Student: The target is 5-formyltetrahydrofolate cyclo-ligase from Thermodesulfobacteriales: MSSIGEEKARLRAEMRARRAGLSPDLRRHLSRKITERLLELELFRQARVIFFFASFGDEVETWEALGRALLEGKVVALPRTHLRERTLSFHRLYTLGELVPGPFGILEPPAENPEIPPEAAQLVLVPGLAFDPQGRRLGYGGGFYDRLLSRTQGFRLALAFECQIVERVPTEAHDLRVEAILTEKGLRKTRPFFRKPIPQGGPGPFSLPEPPGRLRPPDDSWEGD

The starting minibinder is: DKKEDIDMYLEAIENLVENAKKEVDAYEEGKSEKPREDLIKYLKHIEENIELVIELIIEILEE

Backbone model:
Amino acid sequence: MSSIGEEKARLRAEMRARRAGLSPDLRRHLSRKITERLLELELFRQARVIFFFASFGDEVETWEALGRALLEGKVVALPRTHLRERTLSFHRLYTLGELVPGPFGILEPPAENPEIPPEAAQLVLVPGLAFDPQGRRLGYGGGFYDRLLSRTQGFRLALAFECQIVERVPTEAHDLRVEAILTEKGLRKTRPFFRKPIPQGGPGPFSLPEPPGRLRPPDDSWEGD
Amino acid sequence: DKKEDIDMYLEAIENLVENAKKEVDAYEEGKSEKPREDLIKYLKHIEENIELVIELIIEILEE
């Protein structure tokens, strides 16, 4: 009987191949559709402090949405990778031009840019190789995002292509889940859906307005249970 | 675990080399938006990261 680690490794290989099978033109097209949907979500519009991922390779591209958030005056943060500790710290980004390569070749903010604590994030855009309907996430390995996600109180929204949705992701009891998954086909809330209360007076190390109420899609456009 | 970590670090080096190739090619073809001094800073970041990754591989092998 295979261990969870072996099951994860096999699924990673399968999902890497699946995503690589999307042509570059198709990936760009699907990423634009995902971006259009993201920009229309009340979750995105209300959030003032957003943790993005710096897309690379064949991931859902985040650069257009990130640039739009900067133009709208939102606080945008991107991760810096700390290989020795296997952790991420999030740092404010002011312009796309200041990005530098990190240890995995993924672009990141300069080390001197202000760190934003995970507790301040109102919306966390989450990458991964696969997601399932219960919000389980298969990452790239190494555990970097799992350590971060345990400290966030913001809404965790996965950005993924539809082909990255699988029936079940093998997980351990302590693996954290995402609250929703956004694909080119729409927003998918996870089952069981778990809501996080939005703290009154929210953490705003940069004195930004607290978002109104709960961070949810408008008009209850989420797919129902 | 040790082999999986070394494989991860080797992949990181491959990504860093690919990034350097892409940026230098773009600069030489006149397609880069980076001034020369910014390309040099970019490449210095790549150098530092490769050195770190190799150091981590060596530490694993010395254990």

Tutor: Every structure and every change in binding discussed here is a computed prediction, not a measurement.

Student: Round one edits the binder from M to S at position 8 and N to H at position 49. What happens?

Tutor: M8, in helix 1, rests against target F104. N49, in helix 2, hydrogen-bonds to the backbone of target P101 and G102 and lies against G102 and P103. The pair is predicted to be harmful and is dropped. The binder shifts, S8 only grazes F104, and H49 meets target L83 and P103, bonding to the latter's backbone. Serine probably covers the aromatic ring poorly, but either edit could be responsible.

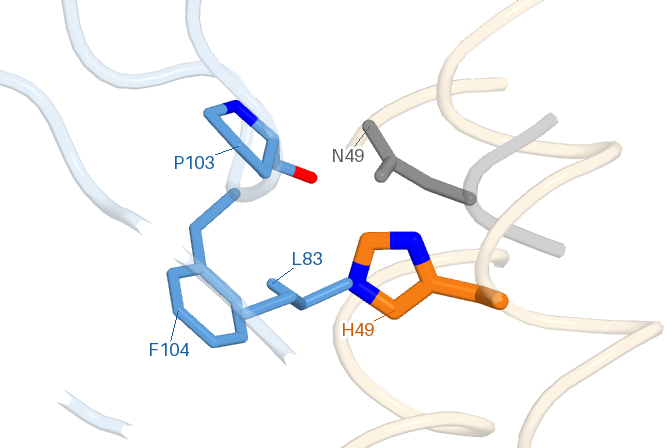
N to H at position 49, old binder overlaid on the new pose, with the old side chain gray, the new orange, and target L83, P103 and F104 blue. These views use one predicted model apiece and draw its polar contacts as dashes; the text counts only contacts that most of the models share.

Student: What about E to S at position 23?

Tutor: E23, in helix 1, has no lasting contact with the target. Predicted affinity rises, making this the running best. S23 makes no lasting contact either. Elsewhere, binder D38, K41 and H45 gain contacts with target P101 while N49 loses its backbone hydrogen bonds, but none of this clearly explains the gain.

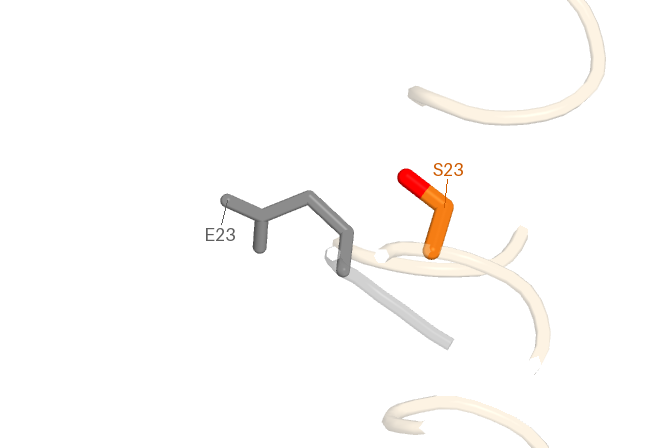
E to S at position 23, with no target residue near enough to draw.

Student: And H to R at position 45?

Tutor: H45, in helix 2, lies along target P101, G102 and P103 and hydrogen-bonds to the P101 backbone. Predicted affinity falls sharply, so histidine stays. The edited binder cannot be placed reliably on the target. Perhaps long, charged arginine fits poorly where a compact ring sits against this stretch.

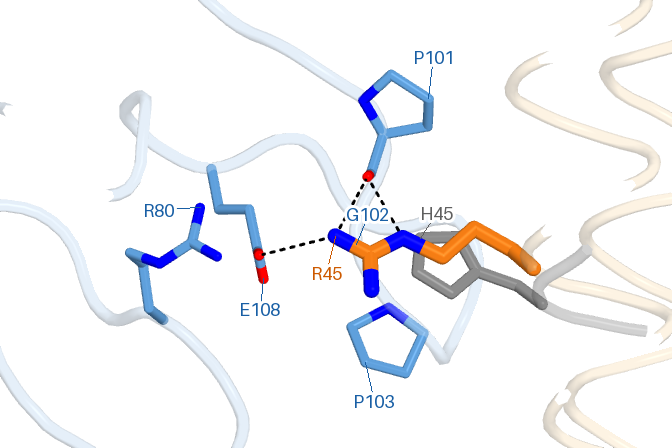
H to R at position 45, with target R80, P101, G102, P103 and E108.

Student: How does N to L at position 19 fare?

Tutor: N19, in helix 1, hydrogen-bonds to the backbone of target G105. The edit is predicted to be harmless but brings no gain, and is not kept. Leucine sits against G105, so nonpolar contact may roughly repay the lost bond.

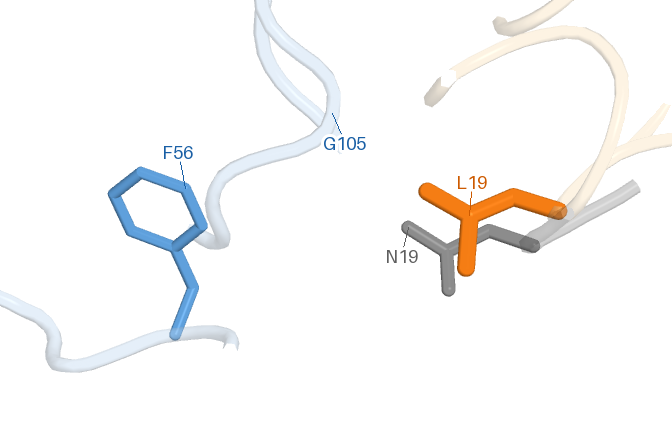
N to L at position 19, beside target F56 and G105.

Student: Round five combines Y to F at position 42 with V to N at position 53. What follows?

Tutor: Both are in helix 2, where Y42 leans on target P101 and V53 has no regular target partner. Together they are predicted to boost binding, and both enter the running best. The binder repositions. F42 reaches target L107 and W222 as well as P101, and binder S32, K34 and L39 also meet W222. N53 hydrogen-bonds to the backbone of target P103. Removing the hydroxyl may suit the ring's nonpolar surroundings, while the amide offers a bond valine cannot make. This round cannot divide the credit.

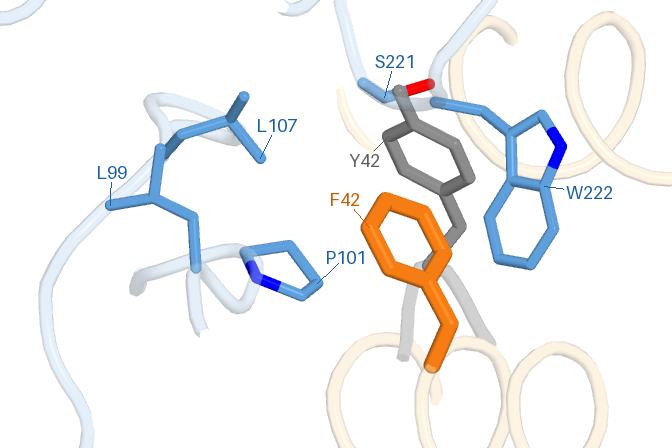
Y to F at position 42, old binder overlaid on the new pose, with target L99, P101, L107, S221 and W222.

Student: What does N to E at position 53 do?

Tutor: N53 holds that bond to target P103. The edit is predicted to diminish binding, so asparagine remains. E53 only brushes target L83, P103 and F104. Proline's backbone offers a carbonyl that needs a hydrogen donor, and charged glutamate has none, which likely explains the loss.

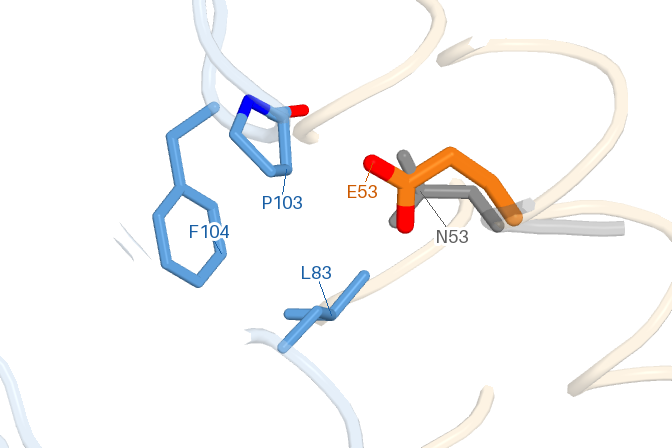
N to E at position 53, near target L83, P103 and F104.

Student: And E to Q at position 18?

Tutor: E18, in helix 1, does not consistently touch the target. Predicted affinity holds level, and the running best stands. Q18 finds no partner either. Binder S32, K34 and L39 let go of target W222, suggesting those contacts contribute little.

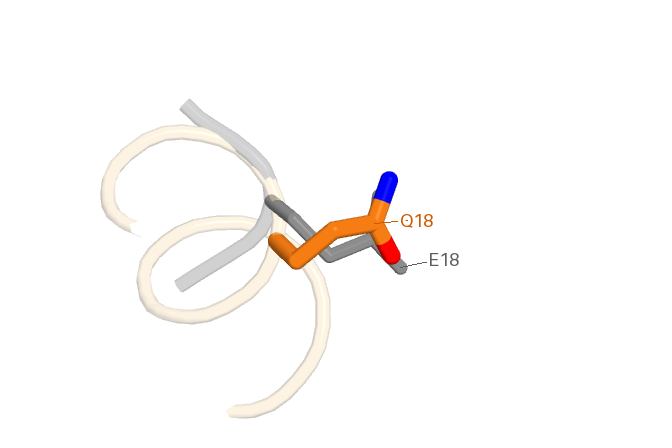
E to Q at position 18, with no target residue within drawing range.

Student: Round eight pairs N to Y at position 15 with E to D at position 33. How does it go?

Tutor: N15, in helix 1, touches target F56 and hydrogen-bonds to the F104 backbone, while E33 sits in a loop without a target partner. The combination is predicted to be harmful and is discarded. Y15 contacts target F56 and G105 but lacks the bond, and D33 stays unengaged. The missing bond is a plausible cause, though the edits are not separated.

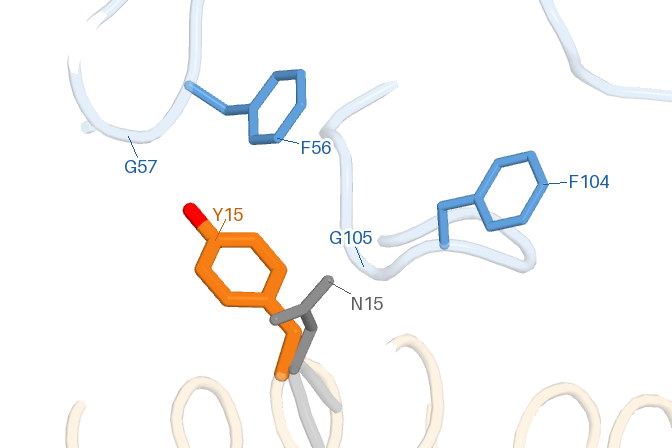
N to Y at position 15, with target F56, G57, F104 and G105.

Student: What about N to L at position 15 with F to R at position 42?

Tutor: N15 again starts with target F56 and the F104 backbone, and F42 with target P101, L107 and W222. Predicted affinity falls, and neither edit is kept. Like tyrosine, L15 touches F56 and G105 without the bond. R42 retains only P101. Losing the amide, putting a charge on a nonpolar patch, or both could account for it.

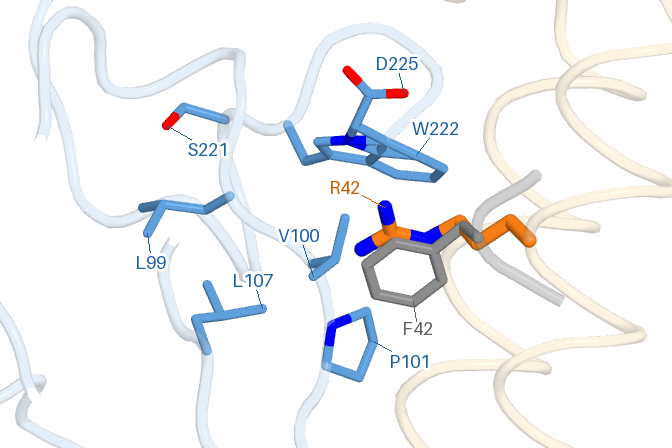
F to R at position 42, with target residues including P101, L107 and W222.

Student: And E to Q at position 63?

Tutor: E63, at the binder's tail, makes no stable target contact. The edit is predicted to be harmless, with no benefit, and is left out. Q63 is equally detached, so this charge probably matters little.

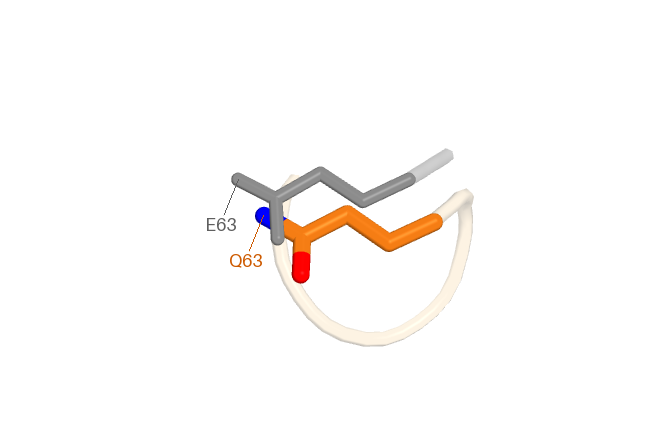
E to Q at position 63, with no target residue close enough to show.

Student: How about K to R at position 22?

Tutor: K22, in helix 1, has no persistent target partner. Predicted binding is about unchanged, so lysine stays. Arginine reaches target S221, but that extra touch apparently adds little.

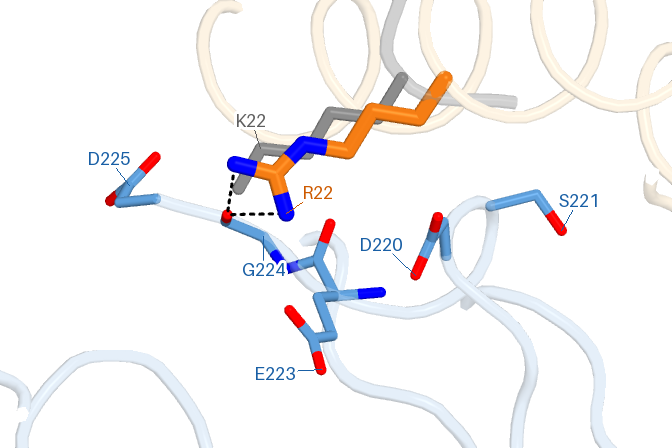
K to R at position 22, near target D220, S221, E223, G224 and D225.

Student: What comes of L to V at position 39?

Tutor: L39, in helix 2, rests against target W222. Predicted affinity stays much the same, as does the running best. The shorter valine no longer reaches the target, and binder S32, K34 and F42 lose W222 too. That strengthens the inference that this tryptophan is dispensable.

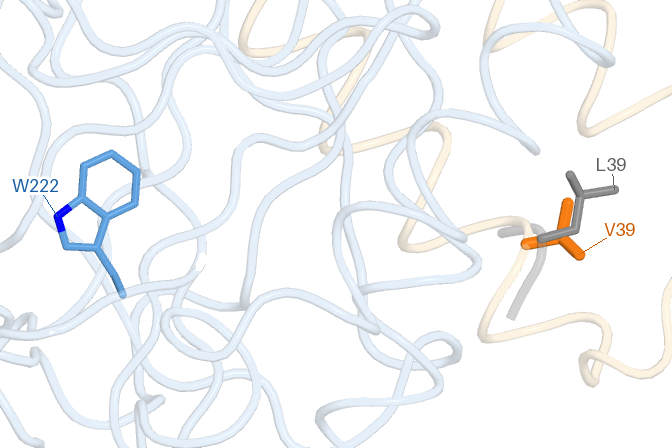
L to V at position 39, beside target W222.

Student: Round thirteen is N to I at position 53. What is the result?

Tutor: N53 donates its hydrogen bond to the backbone of target P103. The edit is predicted to diminish binding greatly and is rejected. The binder settles differently, with I53 holding no lasting target contact. Valine, glutamate and isoleucine all lack a side-chain donor, which fits a preference for asparagine. The contacts do not explain why isoleucine costs so much.

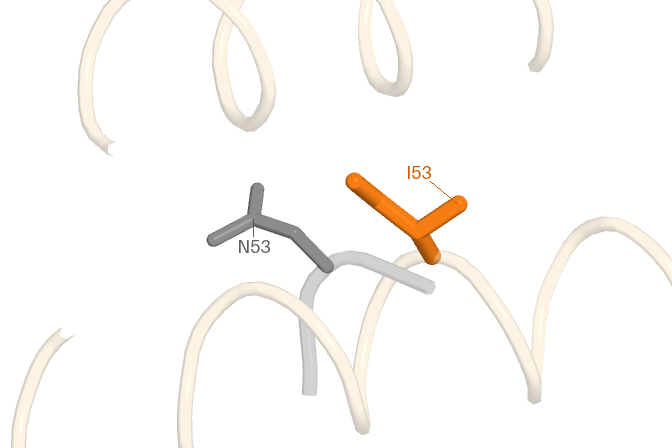
N to I at position 53, old binder overlaid on the new pose, with no target residue near enough to draw.

Student: And A to K at position 12 with E to Q at position 55?

Tutor: A12, in helix 1, nestles against target F104, and E55, in helix 2, forms a salt bridge with target R84. This pair is predicted to be very harmful and is dropped. No dependable bound arrangement emerges. Lysine may crowd F104, and neutral glutamine cannot form a salt bridge, but their separate effects are unknown.

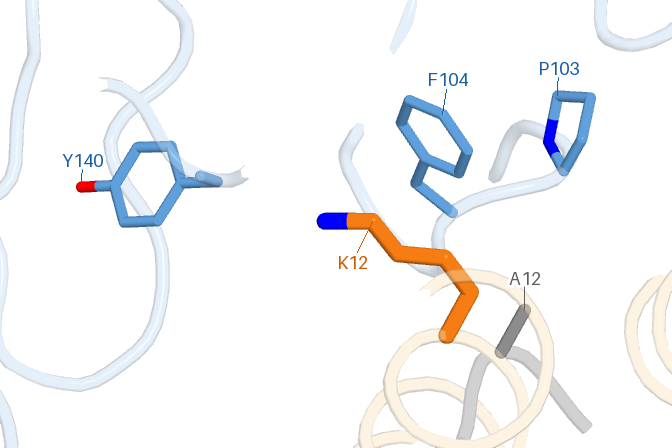
A to K at position 12, with target P103, F104 and Y140.

Student: What does N to L at position 19 do on the present running best?

Tutor: N19 still bonds to the backbone of target G105. This time the edit is predicted to be helpful, and it joins the running best. L19 touches target P101 as well as G105, whereas in round four it reaches only G105. The repositioning that accompanies F42 and N53 may bring the proline ring within leucine's reach, so an edit's value can depend on the rest of the design.

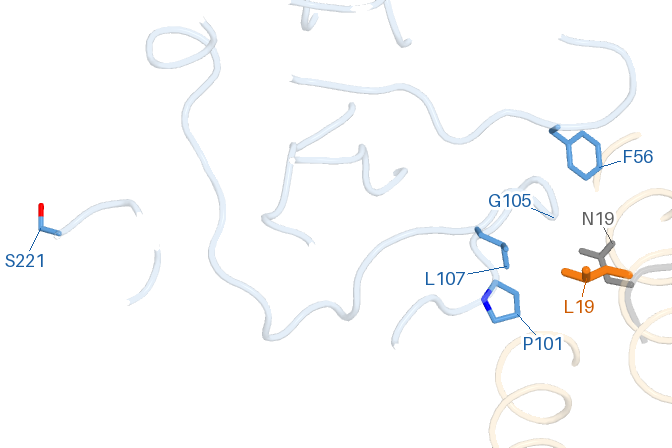
N to L at position 19, with target F56, P101, G105, L107 and S221.

Student: What about E to P at position 11 with K to G at position 34?

Tutor: E11, in helix 1, forms a salt bridge with target R16, while loop residue K34 just skims target G97. Predicted affinity falls, and both edits are set aside. Neither new residue holds on to the target. The lost bridge, proline's tendency to disrupt helices, or a looser loop with glycine could each contribute.

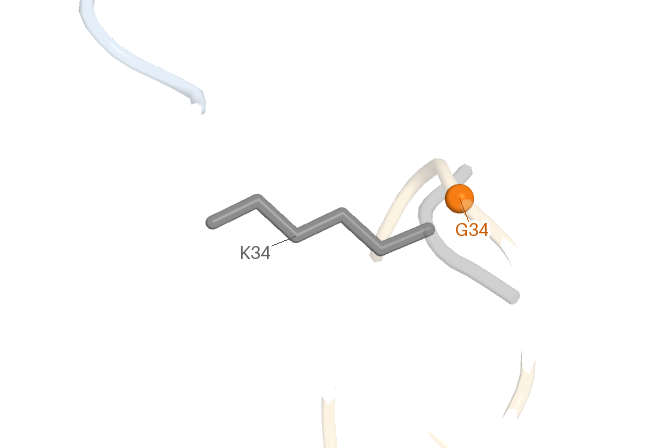
K to G at position 34, old binder overlaid on the new pose, with no target residue close enough to show.

Student: And L to F at position 52?

Tutor: L52, in helix 2, lies against target L83 and R84. The edit is predicted to diminish binding, so leucine remains. F52 touches the same residues, but binder E55 loses its salt bridge to R84. The larger ring probably disturbs that pairing without adding a partner.

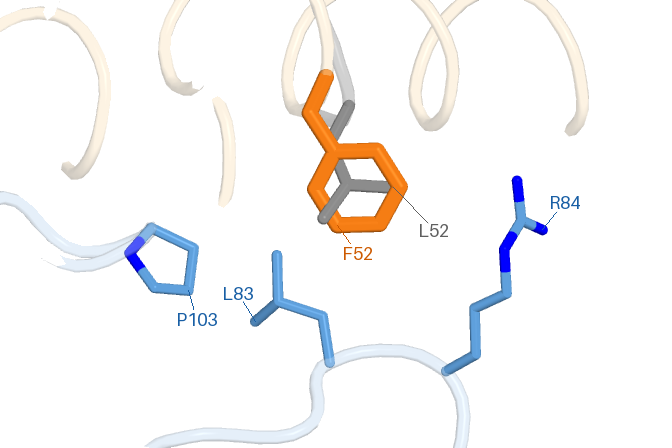
L to F at position 52, with target L83, R84 and P103.

Student: Which design is best overall?

Tutor: The one carrying N to L at position 19, E to S at position 23, Y to F at position 42 and V to N at position 53. Its predicted binding is far better than the start's, with a confidently modelled interface. Its sequence is: DKKEDIDMYLEAIENLVELAKKSVDAYEEGKSEKPREDLIKFLKHIEENIELNIELIIEILEE

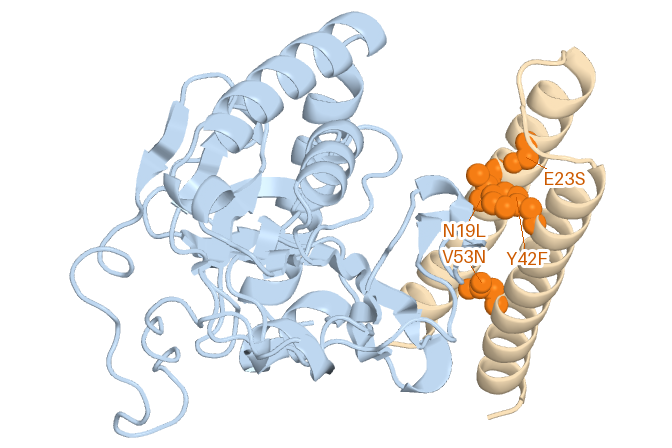
The whole final complex, target pale blue and binder pale orange, with side chains that differ from the start as orange spheres.

Student: So what does this target want from a binder?

Tutor: The predictions favor two helices gripping the target stretch from V100 to L107. Nonpolar side chains cover it: binder M8 and small A12 against target F104, L16 against G105, L19 against P101 and G105, and F42 and I46 around P101, with the compact H45 ring alongside. Its exposed backbone appears to suit asparagine, with binder N15 bonding to target F104, N49 to P101 and G102, and N53 to P103. The evidence is clearest at position 53, where edits occur alone.

Around this core, acidic binder residues pair with target arginines: D5 with R86, E11 with R16, and E55 and E59 with R84. Binder Y9, L52 and L56 cover target L83.

The predictions disfavor arginine at binder position 45, phenylalanine at 52, and glutamate or isoleucine at 53. Less certainly, because the edits come in pairs, they argue against shrinking M8, replacing N15 or N49, putting proline at 11, neutralizing E55, or placing long positive side chains at 12 or 42. Reaching for target S221 or W222 brings little predicted benefit.